Engineer: The target is a bacterial DUF4258 domain-containing protein.

Target sequence: MQYFFSEHVFRRMAERSFSPNTIKEVIQNGKTIKEYPDDTPYPSRLILGYDGNRPIHVVSAYDQDDDMEYIITVYEPDTQLWTSDFTKRRN

Starting nanobody, numbered sequentially along the chain: EVQLLESGGGEVQPGGSLRLSCAASGFTVSDYTLSWYRQAPGKQREWVSIIFESGSTFYAESVKGRFTISRDNAKNTLYLQMSSLRAEDTAVYYCARHDYSGYSRAGKRKTYWGQGTLVTVKP

Here is the predicted structure of the unmutated complex.
């Protein structure tokens, strides 16, 4: 599987000390907490994973034609915006 | 029609240098995100370097300090200057144009590939 990291994601990685390997691990082994099957041109999903105790959300879209995962955004979920297990948005 | 044509590959000794070129047609190189990937025999294609429309550049850890991505708008060409080459750099090198829409889920997601140019680092 090939990965595409946007400029936004590269800047986020530098600012928040995310490594590309951490993001790949989240995509491969994380928990999909939201799916967006109608997204175009490719379906996307929101994935929860961890770097140690640090929760990480990755939004990605998979292009099956080129076997490429497009990394749309990455962030640490804010506990004011997300439930304590980081799987659901608070109202 | 979008076309990408790589050239400049060849055989080189360890520690040597090569410059790869990717001649673009059907678009202006400064208007798009462009990258280099490579595929070694029996391996998956892997990302090497990227240059964004802004001019920002990023590199895979394995090539940082040895490779430089650049573009020449007058020649409409993307380059990869490779130095301090090692046996593990042996691969077919591909240039790519990425169409994508920032970090919005809606929008473009398309990659255009060149045909590749072979780089062989000999003992």
């Amino acid at each position: 599987m090939q990965y595409f990291f946007s400029e936004h994601v590269f800047r986020r990685m530098a600012e928040r000390s995310f490594s590309p390997n951490t993001i790949k691990e989240v995509i491969q082994n994380g928990k999909t907490i939201k799916e967006y099957p109608d997204d175009t041109p490719y379906p996307s999903r929101l994935i929860l994973g961890y770097d140690g105790n640090r929760p990480i959300h990755v939004v990605s879209a998979y292009d099956q034609d080129d076997d490429m995962e497009y990394i749309i955004t990455v962030y640490e979920p804010d506990t004011q915006l997300w439930t304590s297990d980081f799987t659901k948005r608070r109202n | 029609e979008v076309q990408l044509l790589e050239s400049g590959g060849g055989e080189v000794q360890p520690g040597g240098s090569l410059r790869l070129s990717c001649a673009a047609s059907g678009f202006t190189v400064s208007d798009y995100t462009l990258s280099w990937y490579r595929q070694a025999p029996g391996k998956q294609r892997e990302w090497v370097s990227i240059i964004f429309e802004s001019g920002s550049t990023f590199y895979a850890e394995s090539v940082k300090g040895r490779f430089t991505i650049s573009r020449d708008n007058a020649k409409n060409t993307l380059y990869l200057q490779m130095s301090s080459l090692r046996a593990e750099d042996t691969a077919v090198y591909y240039c790519a144009r990425h169409d994508y829409s920032g970090y919005s889920r809606a929008g473009k997601r398309k990659t255009y590939w060149g045909q590749g140019t072979l780089v062989t680092v000999k003992p």

Analyst: All structures and binding changes here are computed from modelled interfaces, not measured.

Engineer: What does F52->I do in the binder's CDR2?

Analyst: Predicted affinity falls sharply. Binder F52 lies against target S6, E7 and F10, at the start of a helix, and with isoleucine the model cannot place the binder reliably. A flat aromatic ring probably covers this patch in a way that a smaller, branched side chain cannot. The starting design remains the parent.

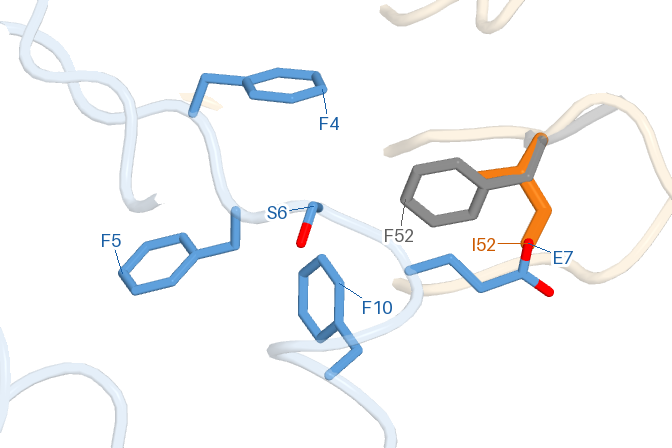
F52->I laid onto the parent's pose near target S6, E7 and F10, with the old side chain gray, the new one orange and target residues blue. Dashes in these pictures mark polar contacts in a single prediction; the text counts only contacts that most of the models share.

Engineer: And Y103->Q, in CDR3?

Analyst: Predicted affinity rises. The tyrosine rests against target H8, and glutamine keeps that contact while adding a hydrogen bond to it. The benefit could come from the polar amide or simply from having less bulk in the loop. This variant becomes the parent.

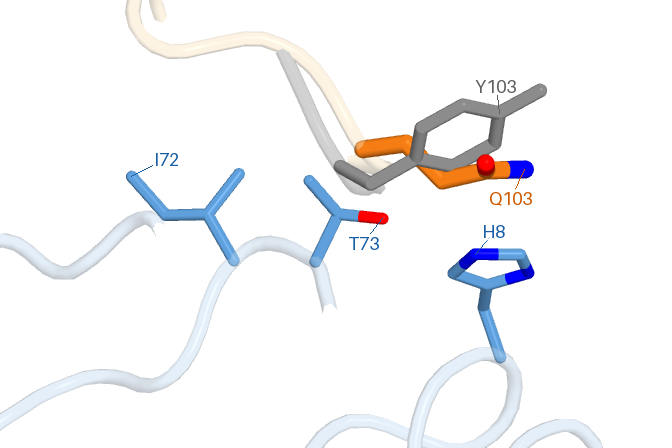
Y103->Q beside target H8, I72 and T73.

Engineer: Further along CDR3, how does R109->F fare?

Analyst: Predicted affinity is essentially unchanged. Binder R109 contacts target P41, Y42 and Y70, with a backbone hydrogen bond to Y42. Phenylalanine loses the bond but keeps the packing and reaches target I72, while binder R105 gains contact with target S44. These changes may cancel, and the positive charge seems dispensable on this largely nonpolar patch. The parent keeps R109.

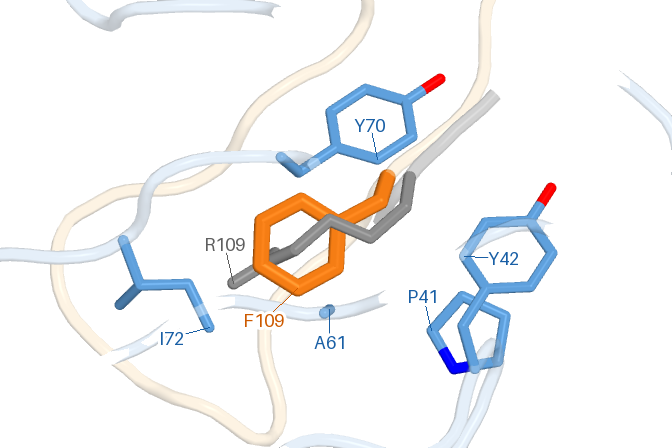
R109->F among target P41, Y42, Y70 and I72.

Engineer: What about F58->M in CDR2, with Y100->I and R109->H in CDR3?

Analyst: That is expected to be a much weaker binder. M58 still meets target F10, and I100 touches target Y70 as well as F4 and S6. H109, however, leaves target P41 and Y42 and lies on Y70 and I72. The framework's hydrogen bonds to the target's first residues also rearrange. No single edit can be blamed, and none is kept.

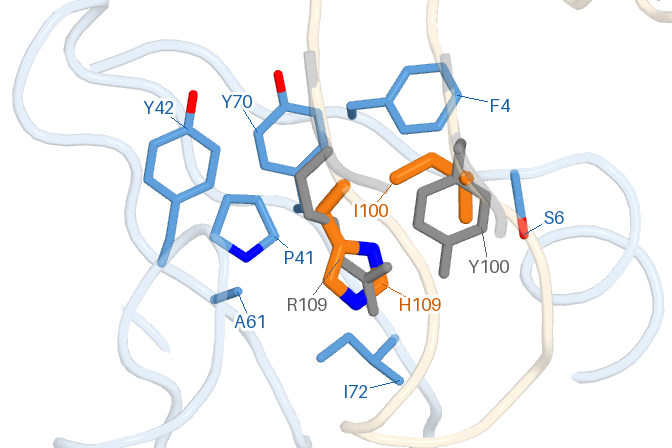
R109->H and Y100->I with target F4, S6, P41, Y42, Y70 and I72.

Engineer: What happens with Q103->W?

Analyst: Predicted affinity is far lower. Tryptophan gives up the glutamine's interactions with target H8 and settles against target I72. Binder R105 loses target V59, and binder Y37 loses its hydrogen bond to the backbone of target Y3. The large ring may be hard to fit without disturbing the rest of the interface, and Q103 stays.

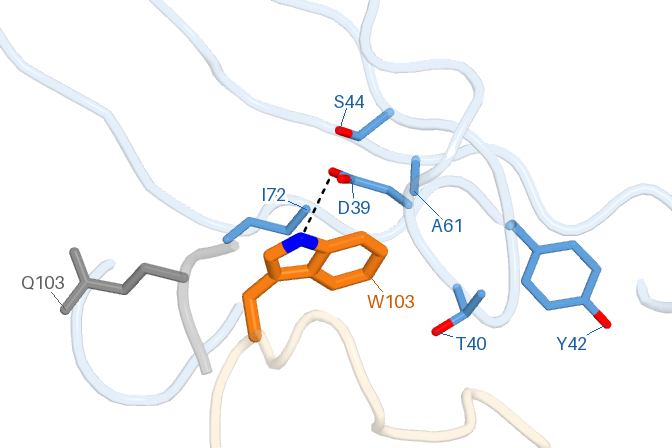
Q103->W near target D39, Y42 and I72, with the parent laid onto the new pose.

Engineer: Suppose L34->M in CDR1 comes with A106->P and G107->R in CDR3.

Analyst: The variant comes out behind in the prediction. Binder position 34 has no consistent contact in either form, and positions 106 and 107 only graze the target's T40 and P41 loop. The losses lie elsewhere: binder R45's hydrogen bond to target Q2, Y100's contact with target S6 and R105's with target Y36. An altered CDR3 shape is plausible, but the edits cannot be separated here. The parent stands.

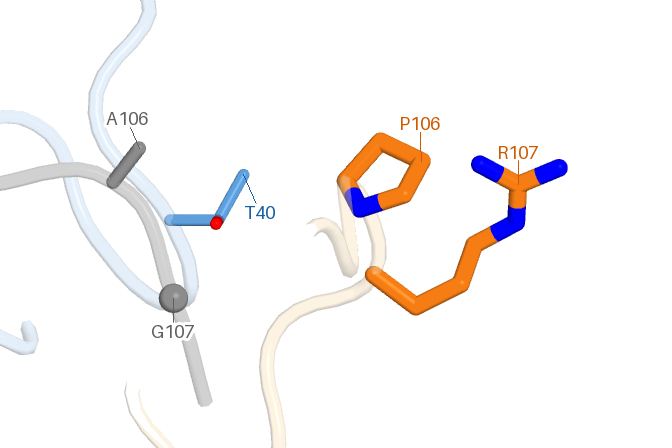
G107->R and A106->P near target T40, with the parent laid onto the new pose.

Engineer: How does Q103->G compare?

Analyst: It is expected to enhance affinity. Glycine loses both the hydrogen bond and the packing with target H8 and gains no lasting contact, so the contacts do not explain the result. Glutamine beats tyrosine, glycine beats glutamine and tryptophan does badly, which suggests that small size or backbone freedom matters more here than touching the target. G103 is carried forward.

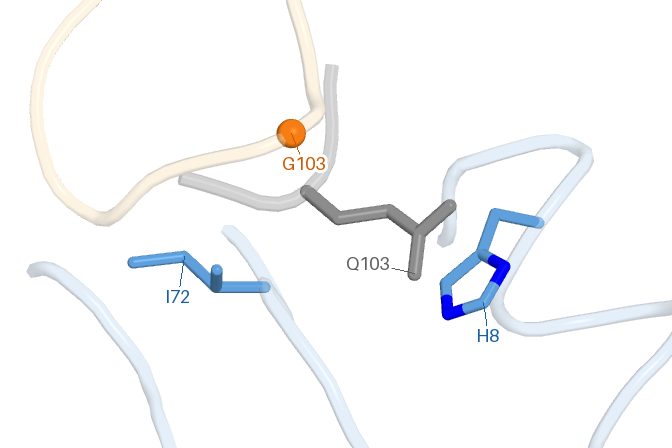
Q103->G beside target H8 and I72.

Engineer: What does G107->R do on its own?

Analyst: Predicted affinity falls. Like the glycine, the arginine only brushes target T40 and P41. Meanwhile binder R105 loses its salt bridge to target D39 and its packing on target Y36 and D39. In this setting, the new side chain appears to unsettle a useful neighbour without finding a partner itself. The parent keeps G107.

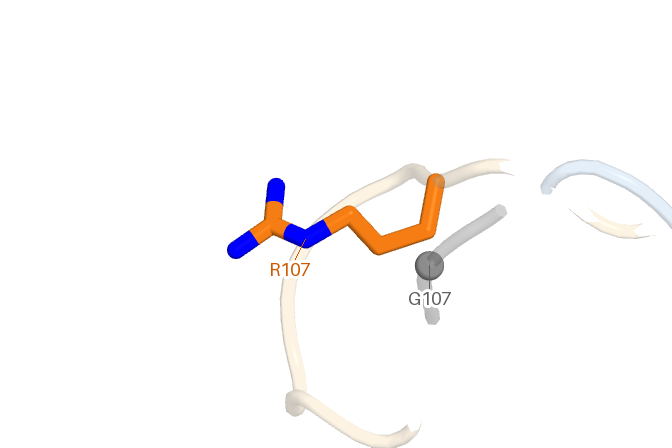
G107->R, with no target residue near enough to be drawn.

Engineer: And G103->Y, G107->R and R109->L together?

Analyst: They come out about level with the parent in the prediction. Binder R107 now forms a salt bridge with target D39, makes a backbone-to-backbone hydrogen bond with target T40 and lies against target I72. L109 retains the packing on target P41, Y42 and Y70, without the hydrogen bond to Y42. Y103 has no stable contact, and binder Y100 and R105 exchange some partners. Gains and costs may balance, and the parent is unchanged.

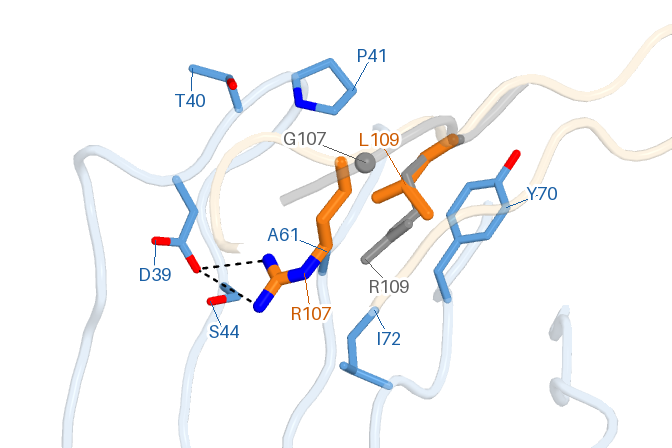
R109->L and G107->R with target D39, T40, P41, Y70 and I72.

Engineer: What if G107->R and R109->L come with T57->I in CDR2?

Analyst: Predicted affinity is higher, and this becomes the parent. R107 again engages target D39, T40 and I72, and L109 covers target P41, Y42 and Y70. Binder R105 adds a backbone hydrogen bond to target T40, and Y100 trades target Y70 for I72. Removing the arginine at 109 may let the one at 107 settle by the acidic loop.

Neither threonine nor isoleucine at binder position 57 holds a target contact. This variant differs from the previous one in having both I57 and G103, so neither gets sole credit, although the result fits the earlier preference for glycine.

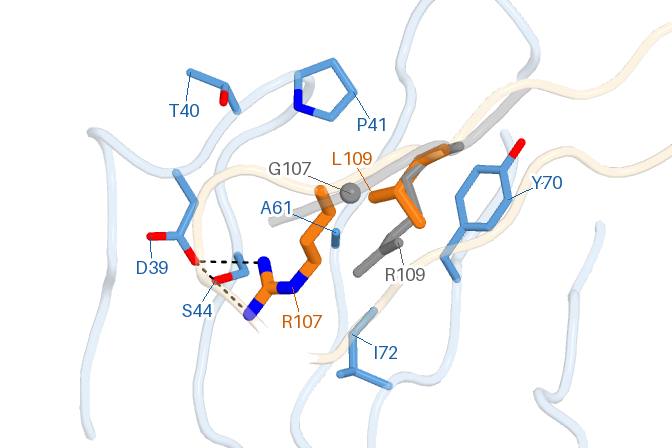
R109->L and G107->R among target D39, T40, P41, S44, Y70 and I72.

Engineer: From that parent, what does L109->P do?

Analyst: It is expected to reduce affinity greatly. Proline keeps target Y42 and Y70 but loses P41, the binder shifts on the target, and binder R105 comes away from target Y36. Proline's ring restricts the backbone, which probably distorts this stretch of CDR3. L109 stays.

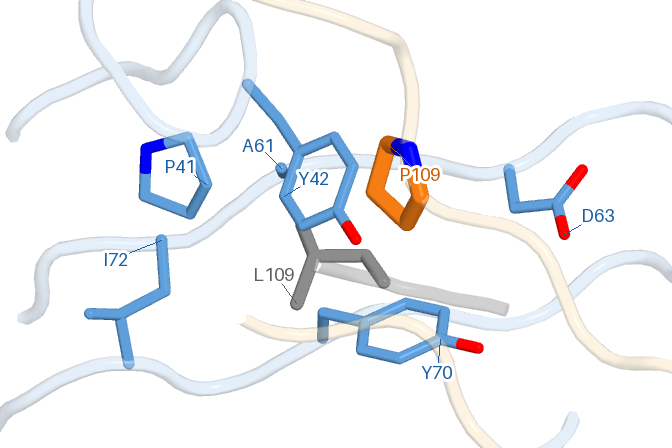
L109->P near target P41, Y42 and Y70.

Engineer: How about Y100->I alone?

Analyst: Predicted affinity falls steeply. The tyrosine spans target F4, S6 and I72, whereas isoleucine contacts target F4 and Y70. Binder R105 and R107 both lose their backbone hydrogen bonds to target T40, and R107 also leaves target I72. The tyrosine seems to support the loop's arrangement as well as covering target surface, and it is retained.

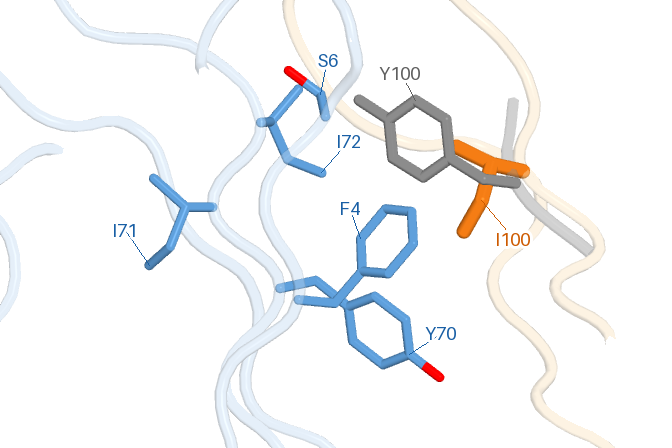
Y100->I with target F4, S6, Y70 and I72.

Engineer: What comes of combining F52->L and F58->Y in CDR2 with L109->I?

Analyst: The variant comes out far behind in the prediction. In the parent, both phenylalanines meet target F10, and L109 sits on the patch around target Y42. The variant has no reliable placement, so its contacts cannot be read. Losing the ring at binder position 52 is a reasonable suspect, given F52->I, but the other edits could contribute. None is adopted.

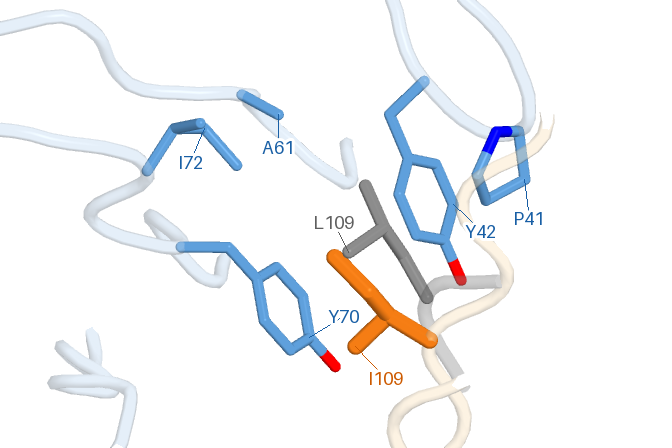
L109->I beside target P41, Y42, Y70 and I72.

Engineer: And S56->P and F58->G in CDR2, with R107->N?

Analyst: Predicted affinity is much lower. Proline touches target E7 and F10 but lacks the serine's hydrogen bond to E7. G58 scarcely reaches target F10, and binder I50 loses that residue too. Asparagine, shorter and neutral, gives up R107's salt bridge to target D39, its bond to T40 and its contact with I72. Two regions suffer at once, so the cost cannot be apportioned. The parent stands.

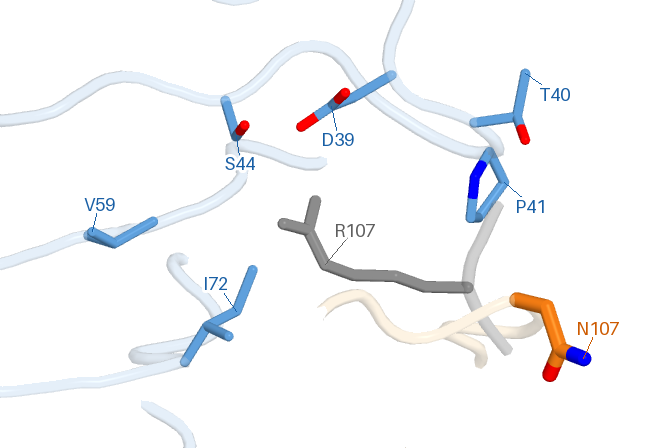
R107->N near target D39, T40, P41 and I72.

Engineer: Near the start of CDR3, what is the effect of H98->Y?

Analyst: The result is expected to be a far weaker binder. H98 rests on target F4, and with tyrosine the model finds no dependable binding arrangement. The larger side chain may not fit, or histidine's polar nitrogens may matter, but there are no new contacts to decide between these ideas. H98 is kept.

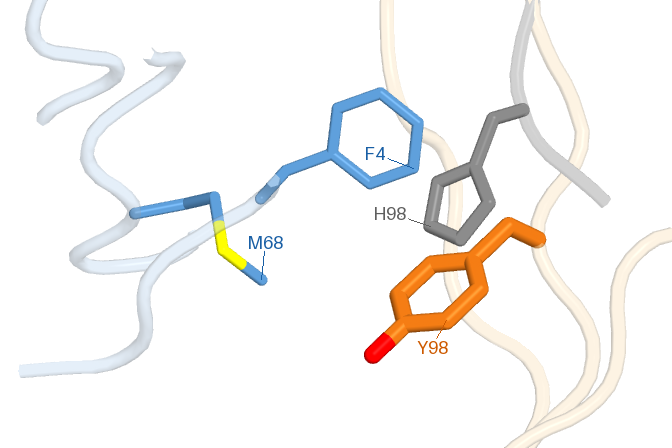
H98->Y beside target F4 and M68.

Engineer: What about I50->N in CDR2?

Analyst: That edit is expected to reduce affinity. Isoleucine sits against target F4 and F10, while asparagine only skims target F4, F5 and F10. Binder T33 picks up target F4, but Y100 loses target I72. A polar amide is probably a poor match for two nonpolar rings, and I50 stays.

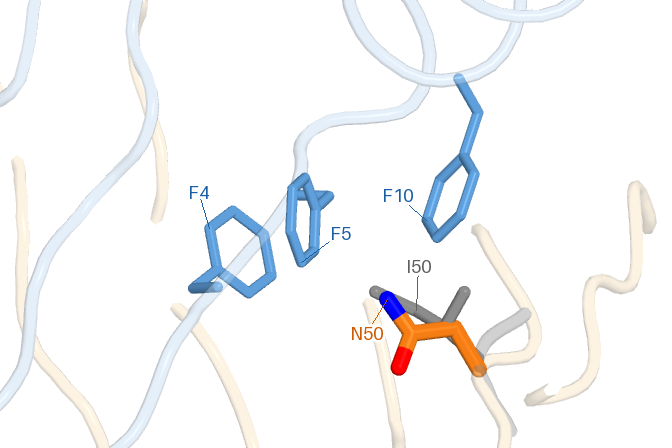
I50->N with target F4, F5 and F10.

Engineer: How does S56->T in CDR2 fare alongside Y100->F and L109->E in CDR3?

Analyst: Predicted affinity falls a long way. In the parent, binder S56 hydrogen-bonds to target E7, Y100 covers target F4, S6 and I72, and L109 lies on target P41, Y42 and Y70. The variant's position on the target is too uncertain to show what becomes of these contacts. A negative charge may sit poorly on the largely nonpolar patch under 109, but the lost hydroxyl at 100 or the added methyl at 56 could also matter. The parent takes none of these edits.

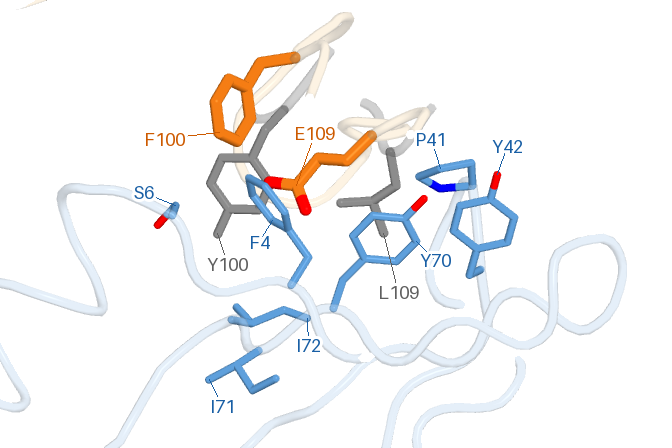
Y100->F and L109->E with target F4, S6, P41, Y42, Y70 and I72.

Engineer: Which design is best overall?

Analyst: It is the one carrying T57->I, Y103->G, G107->R and R109->L. Its predicted affinity is far higher than the starting design's, and its interface is modelled with confidence.

Its sequence is: EVQLLESGGGEVQPGGSLRLSCAASGFTVSDYTLSWYRQAPGKQREWVSIIFESGSIFYAESVKGRFTISRDNAKNTLYLQMSSLRAEDTAVYYCARHDYSGGSRARKLKTYWGQGTLVTVKP

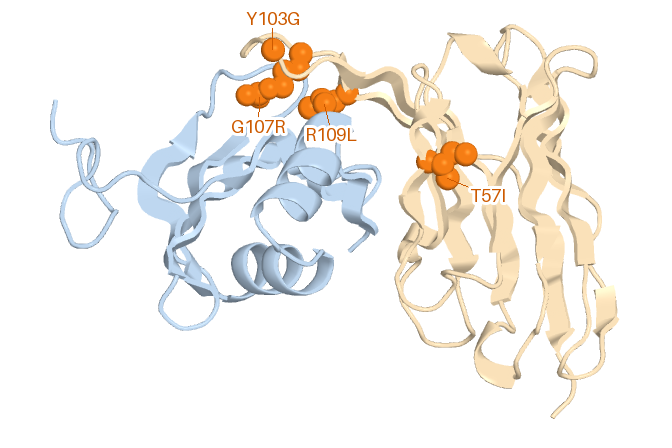
The whole final complex, with the target pale blue, the binder pale orange and side chains that differ from the start as orange spheres.

Engineer: So what does this target want from a binder?

Analyst: The predictions favor nonpolar and aromatic cover over target F4 and F10, supplied by binder W47, I50, F52, F58, H98 and Y100. Single edits support keeping isoleucine at 50, phenylalanine at 52, histidine at 98 and tyrosine at 100. Beside them, the small hydroxyl side chains of binder S54 and S56 hydrogen-bond to target E7.

At the target's D39 and T40 loop, the predictions favor binder arginines at 105 and 107, although R107 engages only in variants that also replace R109. Leucine at 109 suits target P41, Y42 and Y70, and binder position 103 does best as glycine. Binder Y37, Q44, R45, T111 and W113 add hydrogen bonds to the target's first residues and to its D66 and Y70, though no variant edits them.

The predictions argue against swapping the rings at binder positions 52 and 100 for branched side chains, enlarging 98 or 103, putting a polar amide at 50 or proline at 109, and adding R107 while R109 remains.